# Designing an antibody Fv against an ECF sigma factor

The target was an RNA polymerase sigma-70 factor of the ECF subfamily, from Fodinibius.

Target sequence, possibly a single domain: MKGIDDHILVQRIKEGDRESFKKLYNRYHQPLYYLSKKYLKDEIFAKDAVQDIFVKVWKKRDELNASSSIKSFLFTMLKNHLLNMIRDKKNHRKILNELKHTDFSSSVSNPIENKVIYSEYLDFLKKAIKKLSPAERKVFQMKSFEGLSNDEIAERNEVSVNTVKTQYYLSSKFVRNYLKKHADLFIFLIVSLFQVKDSF

Starting Fv, numbered sequentially along each chain: VH: QVQLQQPGAELVKPGASVKLSCKASGYGSLLSPIHWVKQRPGHGLEWIGEIFLLTEDTNYNEKIQKKATLTADKSSSTAFMQLSSLTSEDSAVYYCARKANRGGFAVWGAGTTVTVSS VL: DILLTQSPAILSVSPGERVSFSCRASQSVKNRLHWYQQRTNGSPRLLIKYASTLESGIPSRFSGSGSGTDFTLSINSVESEDIANYYCQQSRRLPWTFGSGTKLEIK

In silico complex, binder last:
Amino acid sequence: MKGIDDHILVQRIKEGDRESFKKLYNRYHQPLYYLSKKYLKDEIFAKDAVQDIFVKVWKKRDELNASSSIKSFLFTMLKNHLLNMIRDKKNHRKILNELKHTDFSSSVSNPIENKVIYSEYLDFLKKAIKKLSPAERKVFQMKSFEGLSNDEIAERNEVSVNTVKTQYYLSSKFVRNYLKKHADLFIFLIVSLFQVKDSF
Amino acid sequence: QVQLQQPGAELVKPGASVKLSCKASGYGSLLSPIHWVKQRPGHGLEWIGEIFLLTEDTNYNEKIQKKATLTADKSSSTAFMQLSSLTSEDSAVYYCARKANRGGFAVWGAGTTVTVSS
Amino acid sequence: DILLTQSPAILSVSPGERVSFSCRASQSVKNRLHWYQQRTNGSPRLLIKYASTLESGIPSRFSGSGSGTDFTLSINSVESEDIANYYCQQSRRLPWTFGSGTKLEIK
């Protein structure tokens, strides 16, 4: 695309110029969308992924590097975002379904070591949840632990269903990334296992 | 199988406080919230509030005067409800309950009968 | 508060008869309406969730219907073990509220 150089758009975006942000969006949203759709195979999630990327760009505009390739930055952000979304969507649902019918009260293979791993996981999970905003924390716990649907949460919190979807997406992403960074081994898998059992 | 254990009875004097316990069993028992329900003879069932055991985040019934304070002990998987400034109107059976699956309260404790009497 | 009105207060029927319990909400609760059985000296027992979904382990003679403001619990052939109080409960809006209950008596 011809026109203003990306460096100039980024510098103006850092200064709060919304027109430059709109121009950057218009320049890159289609390529980002098609890549998202290729991996997610879902138009709604692909649009959400692109929106999430540009929301991040605007919210963290002060941290942008105008002398670096914003194109490379956008596609790197998208790749990391898509990997997390695919894992969260597929693994979360599959793990929840499998655990619905599993009895962990009879586990015998290494109870002492499993208790230590579980306690460490719960400490990190508590820390992650406490770092969420109040609104995100409510939605995360209601959906993940109480098992409420998006509609039920929207009714309870007196917000739109789209607000609930966004809050759950952002909160679950934060918790996942926090646990990946601070917890060892398959602790995230163990989290999903225990969330399913308690929720049901 | 998730179960909720409650003591059977508490006898207390007017003006005093009492702390009721609800012990949940199983490893996953810390994640799902515990709800508390009051049943007075002739007054049916009244939802008091809920607590998420891991974080101690609470939601209370805002439509009644707050008599209850909900707390939790993660290490023992136990929820607590402290009732303060007791009167005869607080004489009731107090249940803890939990959703084992979506919808209603599928798991109930046996209830604690609180009697407020001189 | 969403008020749940149950009627009648007492139902007296013979074994094998069909019985219906009524619950009316003061405003729409959509399908967020649940039914409980409570025997004398017992804890509440979940029968029906989301107006019409039978809880696992509950006999098929129990069924639920309705949406919005008018709900019905039915037992198609009453048995002696069904002697209990029956409560409806809504979970659409805080605070959660329960109906006043209907007592089932069997001759």

Every structure and binding outcome here was predicted by modelling, and none was measured.

## Heavy-chain CDR3 and its neighbours

We begin with heavy-chain glutamate 50 to tyrosine, together with heavy-chain arginine 102 to tryptophan. Against the starting design, our first working design, predicted binding was far weaker. Glu50 had formed a salt bridge with the target's Arg156, despite lying near the like charge of its Glu146. Arg102 had hydrogen-bonded to the target's Gly147 backbone and rested against its Phe200. The mutant could not be placed reliably, and either bulky ring might have been responsible.

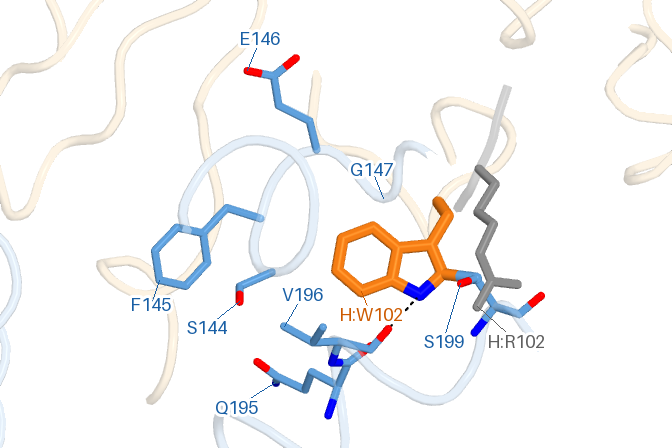
Heavy-chain arginine 102 to tryptophan near target Phe145, Glu146 and Gly147, with the old side chain gray, the new one orange and target residues blue. Here and below, any dashes link polar atoms that lie close in one sampled model; the text follows the consensus of the predictions, so the two can differ.

Next came heavy-chain arginine 102 to histidine alone. Between this mutant and the working design, neither was predicted to bind better. Histidine kept the hydrogen bond to the target's Gly147 but left its Phe200, suggesting that arginine's length and charge were dispensable. Arg102 stayed for the time being.

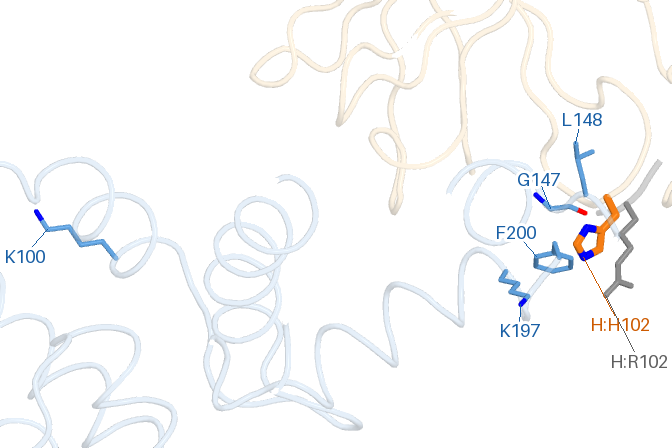
Heavy-chain arginine 102 to histidine, with target Gly147, Leu148 and Phe200.

Introducing heavy-chain serine 32 to isoleucine left predicted affinity about unchanged. The binder shifted, but isoleucine, like serine, only grazed the target's Phe145. The extra hydrophobic surface apparently found little to cover, and Ser32 remained.

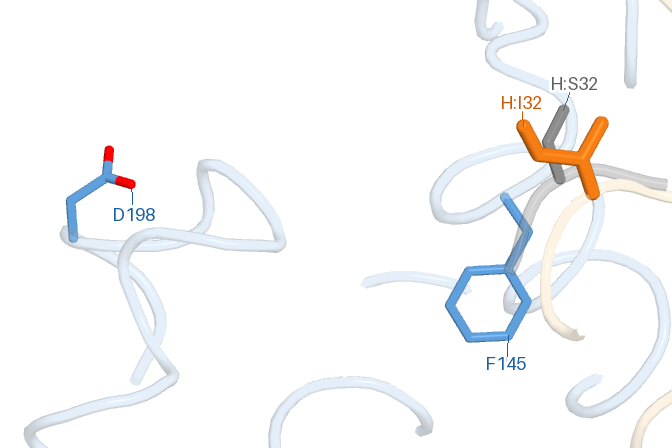
Heavy-chain serine 32 to isoleucine, with target Phe145 and Asp198.

Then came heavy-chain aspartate 57 to glycine, with heavy-chain alanine 100 to valine. Predicted affinity worsened sharply. Asp57 had formed salt bridges with the target's Lys130 and Arg137 and a hydrogen bond with its Gln141, whereas Ala100 had no consistent contact. No dependable pose emerged. Losing the carboxylate was a plausible cause, though valine could also have disturbed its loop.

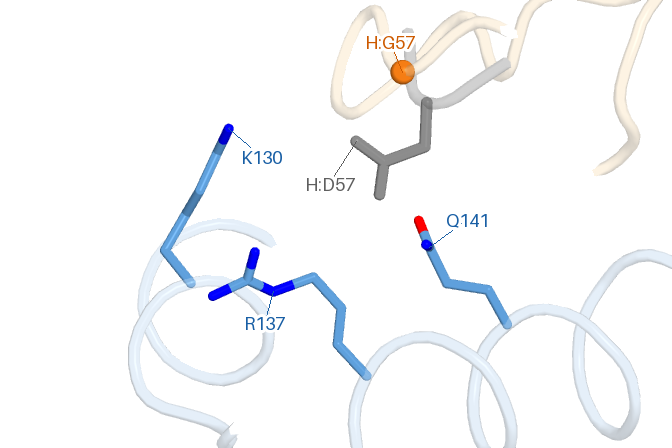
Heavy-chain aspartate 57 to glycine, with target Lys130, Arg137 and Gln141.

Relative to the working design, heavy-chain asparagine 101 to glycine plus heavy-chain arginine 102 to glycine made a better predicted binder. Asn101 had made no lasting contact, while Arg102 had reached the target's Gly147 and Phe200. In a shifted pose, both glycines brushed the target's Glu146 and Gly147, and Gly102 also its Leu148. Perhaps a slimmer, more flexible loop settled more easily, though neither glycine was tested alone. This became the working design.

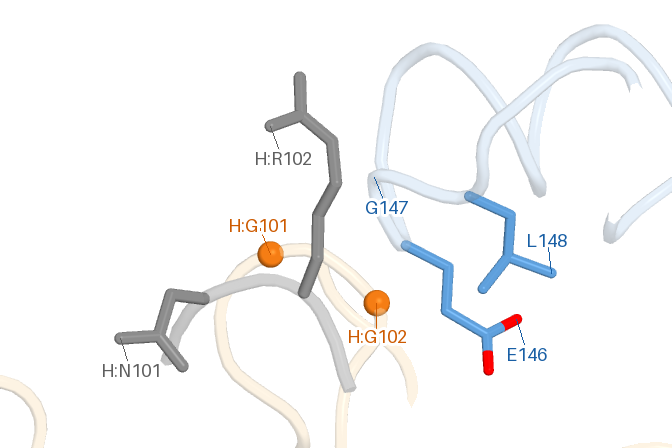
Heavy-chain asparagine 101 and arginine 102 to glycine, with target Glu146, Gly147 and Leu148, and the old binder overlaid on the new pose.

## Around the target's Phe145 and Gln141

Heavy-chain phenylalanine 52 to asparagine, set against the working design, gave much weaker predicted binding. The ring had lain against the target's Gln141 and Phe145, but asparagine scarcely reached Phe145, and the binder moved. Light-chain Arg92 gained a salt bridge to target Glu155. However, heavy-chain Ser32 lost its hydrogen bond to the target's Phe145 backbone, heavy-chain Lys99 its salt bridge to target Glu146, and light-chain Leu94 its packing on target Arg156. The ring seemed to help seat the whole Fv.

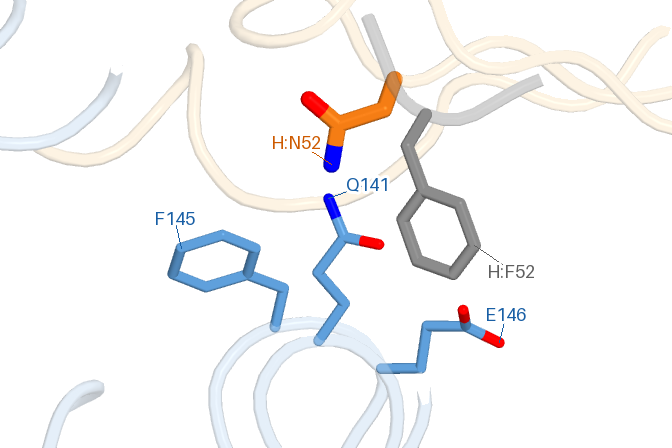
Heavy-chain phenylalanine 52 to asparagine, with target Gln141, Phe145 and Glu146.

Comparing heavy-chain leucine 31 to phenylalanine with the working design, the prediction favored neither. Leucine already packed against the target's Phe145. Phenylalanine did too and also reached its Leu122, while light-chain Arg92 bridged to target Glu155. Either hydrophobic side chain appeared adequate, and Leu31 stayed.

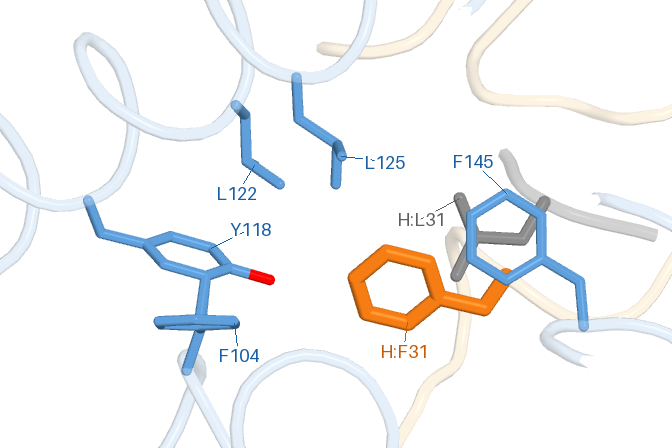
Heavy-chain leucine 31 to phenylalanine, with target Leu122, Leu125 and Phe145.

Introducing heavy-chain phenylalanine 52 to glutamate greatly decreased predicted affinity. The ring's packing on the target's Gln141 and Phe145 was gone, and the model found no convincing arrangement. Like asparagine, glutamate probably lacked the nonpolar surface this site needed, and the target's nearby Glu146 may have repelled it.

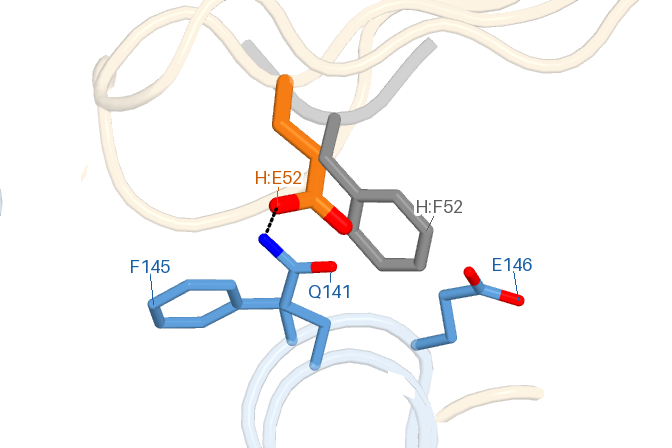
Heavy-chain phenylalanine 52 to glutamate, with target Gln141, Phe145 and Glu146.

We turn to heavy-chain aspartate 57 to glutamate. Predicted affinity worsened. Glutamate kept the bonds to the target's Arg137 and Gln141 and packed against Arg137, but lost the salt bridge to its Lys130. Heavy-chain Leu30 gained packing on target Leu122. With the charge unchanged, the longer side chain presumably fitted this polar cluster less well, and Asp57 stayed.

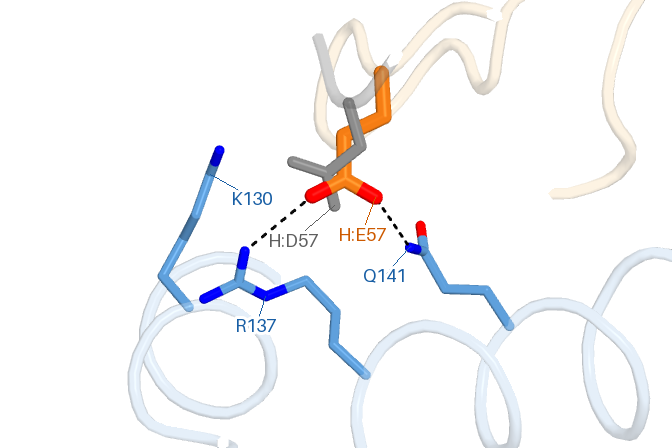
Heavy-chain aspartate 57 to glutamate, with target Lys130, Arg137 and Gln141.

## Heavy-chain CDR1

Relative to the working design, heavy-chain glycine 26 to arginine made an equivalent predicted binder. Glycine had just skimmed the target's Ser199, and arginine found no steady partner. Light-chain Arg93 lost its salt bridge to target Glu158 without evident cost. Position 26 looked peripheral, and the mutation was not kept.

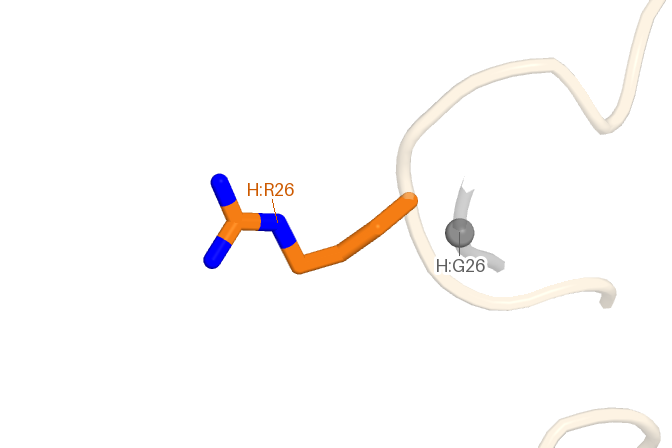
Heavy-chain glycine 26 to arginine, with the old binder overlaid on the new pose and no target residue near enough to draw.

Heavy-chain proline 33 to alanine, against the working design, gave stronger predicted binding. Both residues packed on the target's Glu146, but the surroundings changed. Heavy-chain His35 now hydrogen-bonded to Glu146, heavy-chain Phe52 packed against it, and heavy-chain Leu30 met target Leu122. Meanwhile, heavy-chain Lys99 lost its salt bridge to Glu146, and heavy-chain Ser32 its hydrogen bond to the target's Phe145 backbone. Removing proline's rigid ring may have let the loops fit around the glutamate more closely. Ala33 joined the working design.

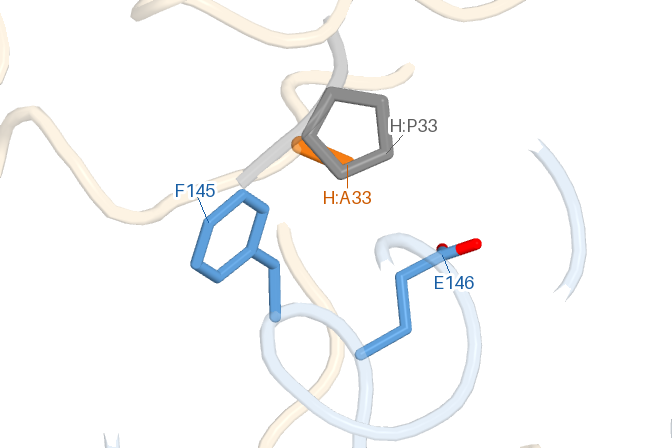
Heavy-chain proline 33 to alanine, with target Phe145 and Glu146.

Between heavy-chain glycine 28 to leucine and the working design, neither came out ahead in predicted binding. Leucine turned a glancing touch on the target's Tyr118 into real packing. That extra contact brought no evident benefit, so Gly28 remained.

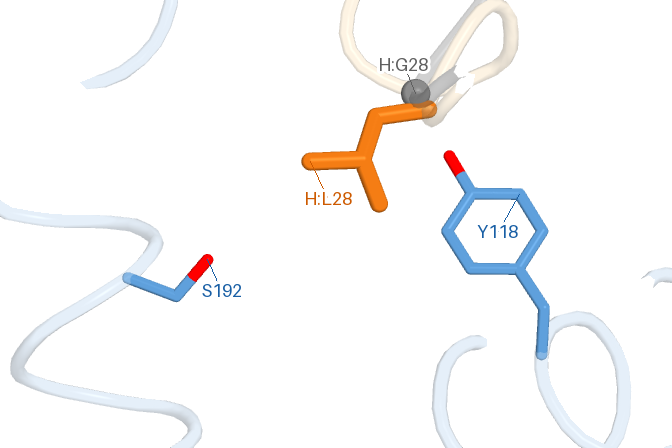
Heavy-chain glycine 28 to leucine, with target Tyr118 and Ser192, and the old binder overlaid on the new pose.

## Light-chain CDR3 and the heavy-chain loops

Introducing light-chain tryptophan 96 to leucine increased predicted affinity. Tryptophan had pressed against the target's Arg156, which leucine hardly touched. Instead, the backbone of light-chain Ser91 hydrogen-bonded to Arg156, while light-chain Lys30 and Arg32 gained packing on target Glu155 and Glu152, respectively. Heavy-chain Glu50 lost its salt bridge to Arg156. The smaller side chain plausibly let that arginine resettle and the light chain draw closer. Leu96 was carried forward.

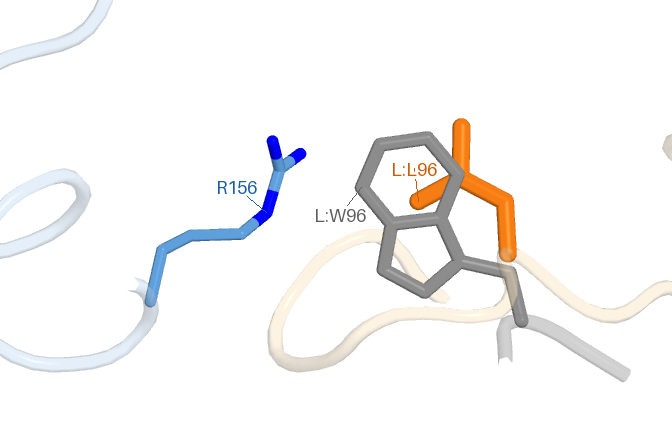
Light-chain tryptophan 96 to leucine, with target Arg156.

Next was heavy-chain tyrosine 27 to asparagine. Predicted affinity held about level. A faint contact with the target's Gln195 gave way to faint contacts with its Asp103, Ser105 and Ser107. Neither side chain seemed to grip anything, and Tyr27 stayed.

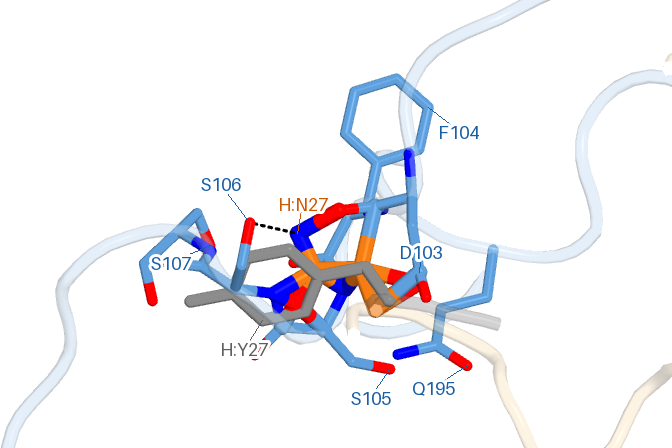
Heavy-chain tyrosine 27 to asparagine, with target Asp103, Ser105, Ser107 and Gln195.

Relative to the working design, heavy-chain phenylalanine 52 to methionine plus light-chain arginine 92 to histidine made a poorer predicted binder. Methionine preserved the packing on the target's Gln141, Phe145 and Glu146. Histidine still lay against its Glu155, but with a hydrogen bond replacing the salt bridge. The lost ring, the lost charge or both could have mattered, and neither mutation was kept.

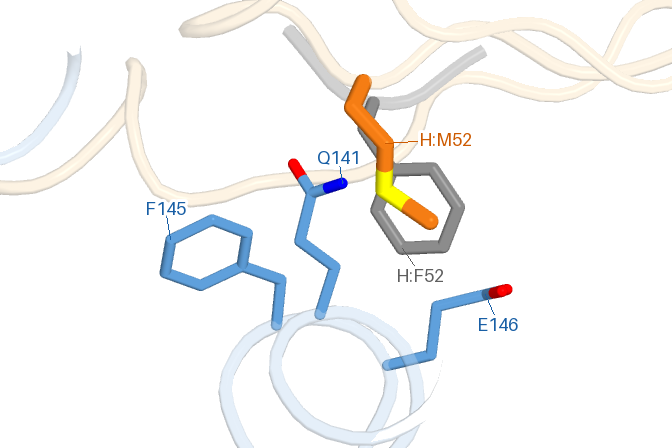
Heavy-chain phenylalanine 52 to methionine, with target Gln141, Phe145 and Glu146.

## The whole interface

The best design carried heavy-chain Ala33, Gly101 and Gly102, with light-chain Leu96. Its modelled interface was confident, and it was predicted to bind far better than the starting design.

Final sequence: VH: QVQLQQPGAELVKPGASVKLSCKASGYGSLLSAIHWVKQRPGHGLEWIGEIFLLTEDTNYNEKIQKKATLTADKSSSTAFMQLSSLTSEDSAVYYCARKAGGGGFAVWGAGTTVTVSS VL: DILLTQSPAILSVSPGERVSFSCRASQSVKNRLHWYQQRTNGSPRLLIKYASTLESGIPSRFSGSGSGTDFTLSINSVESEDIANYYCQQSRRLPLTFGSGTKLEIK

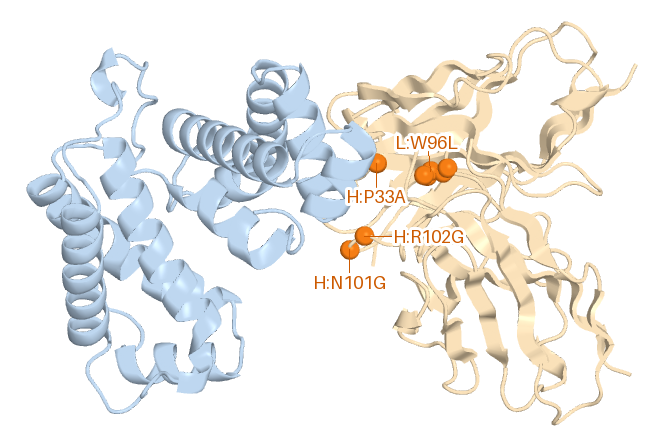
The final complex, with the target pale blue, the binder pale orange and side chains that differ from the start as orange spheres.

So what did this target want? The predictions favored a hydrophobic heavy-chain core: Phe52 against the target's Gln141 and Phe145, Leu31 or phenylalanine beside Phe145, and Leu30 and Leu54 around the target's Leu122. Next to it, they favored the short carboxylate of heavy-chain Asp57 facing target Arg137 and Gln141. Heavy-chain Thr55 and Lys74 also held polar contacts, though neither was varied.

On the light chain, Lys30, Arg32, Arg92 and Arg93 complemented the target's acidic Glu152, Glu155 and Glu158, with Tyr50 hydrogen-bonding to Glu152. Around the target's Glu146 and Arg156, the predictions favored less bulk: alanine at heavy-chain 33, the glycine pair at heavy-chain 101 and 102, and leucine at light-chain 96.

They argued against asparagine or glutamate at heavy-chain 52 and against lengthening Asp57, and they offered no reward for the changes tried at heavy-chain 26 to 28 and 32. Fit appeared to matter more here than simply adding contacts.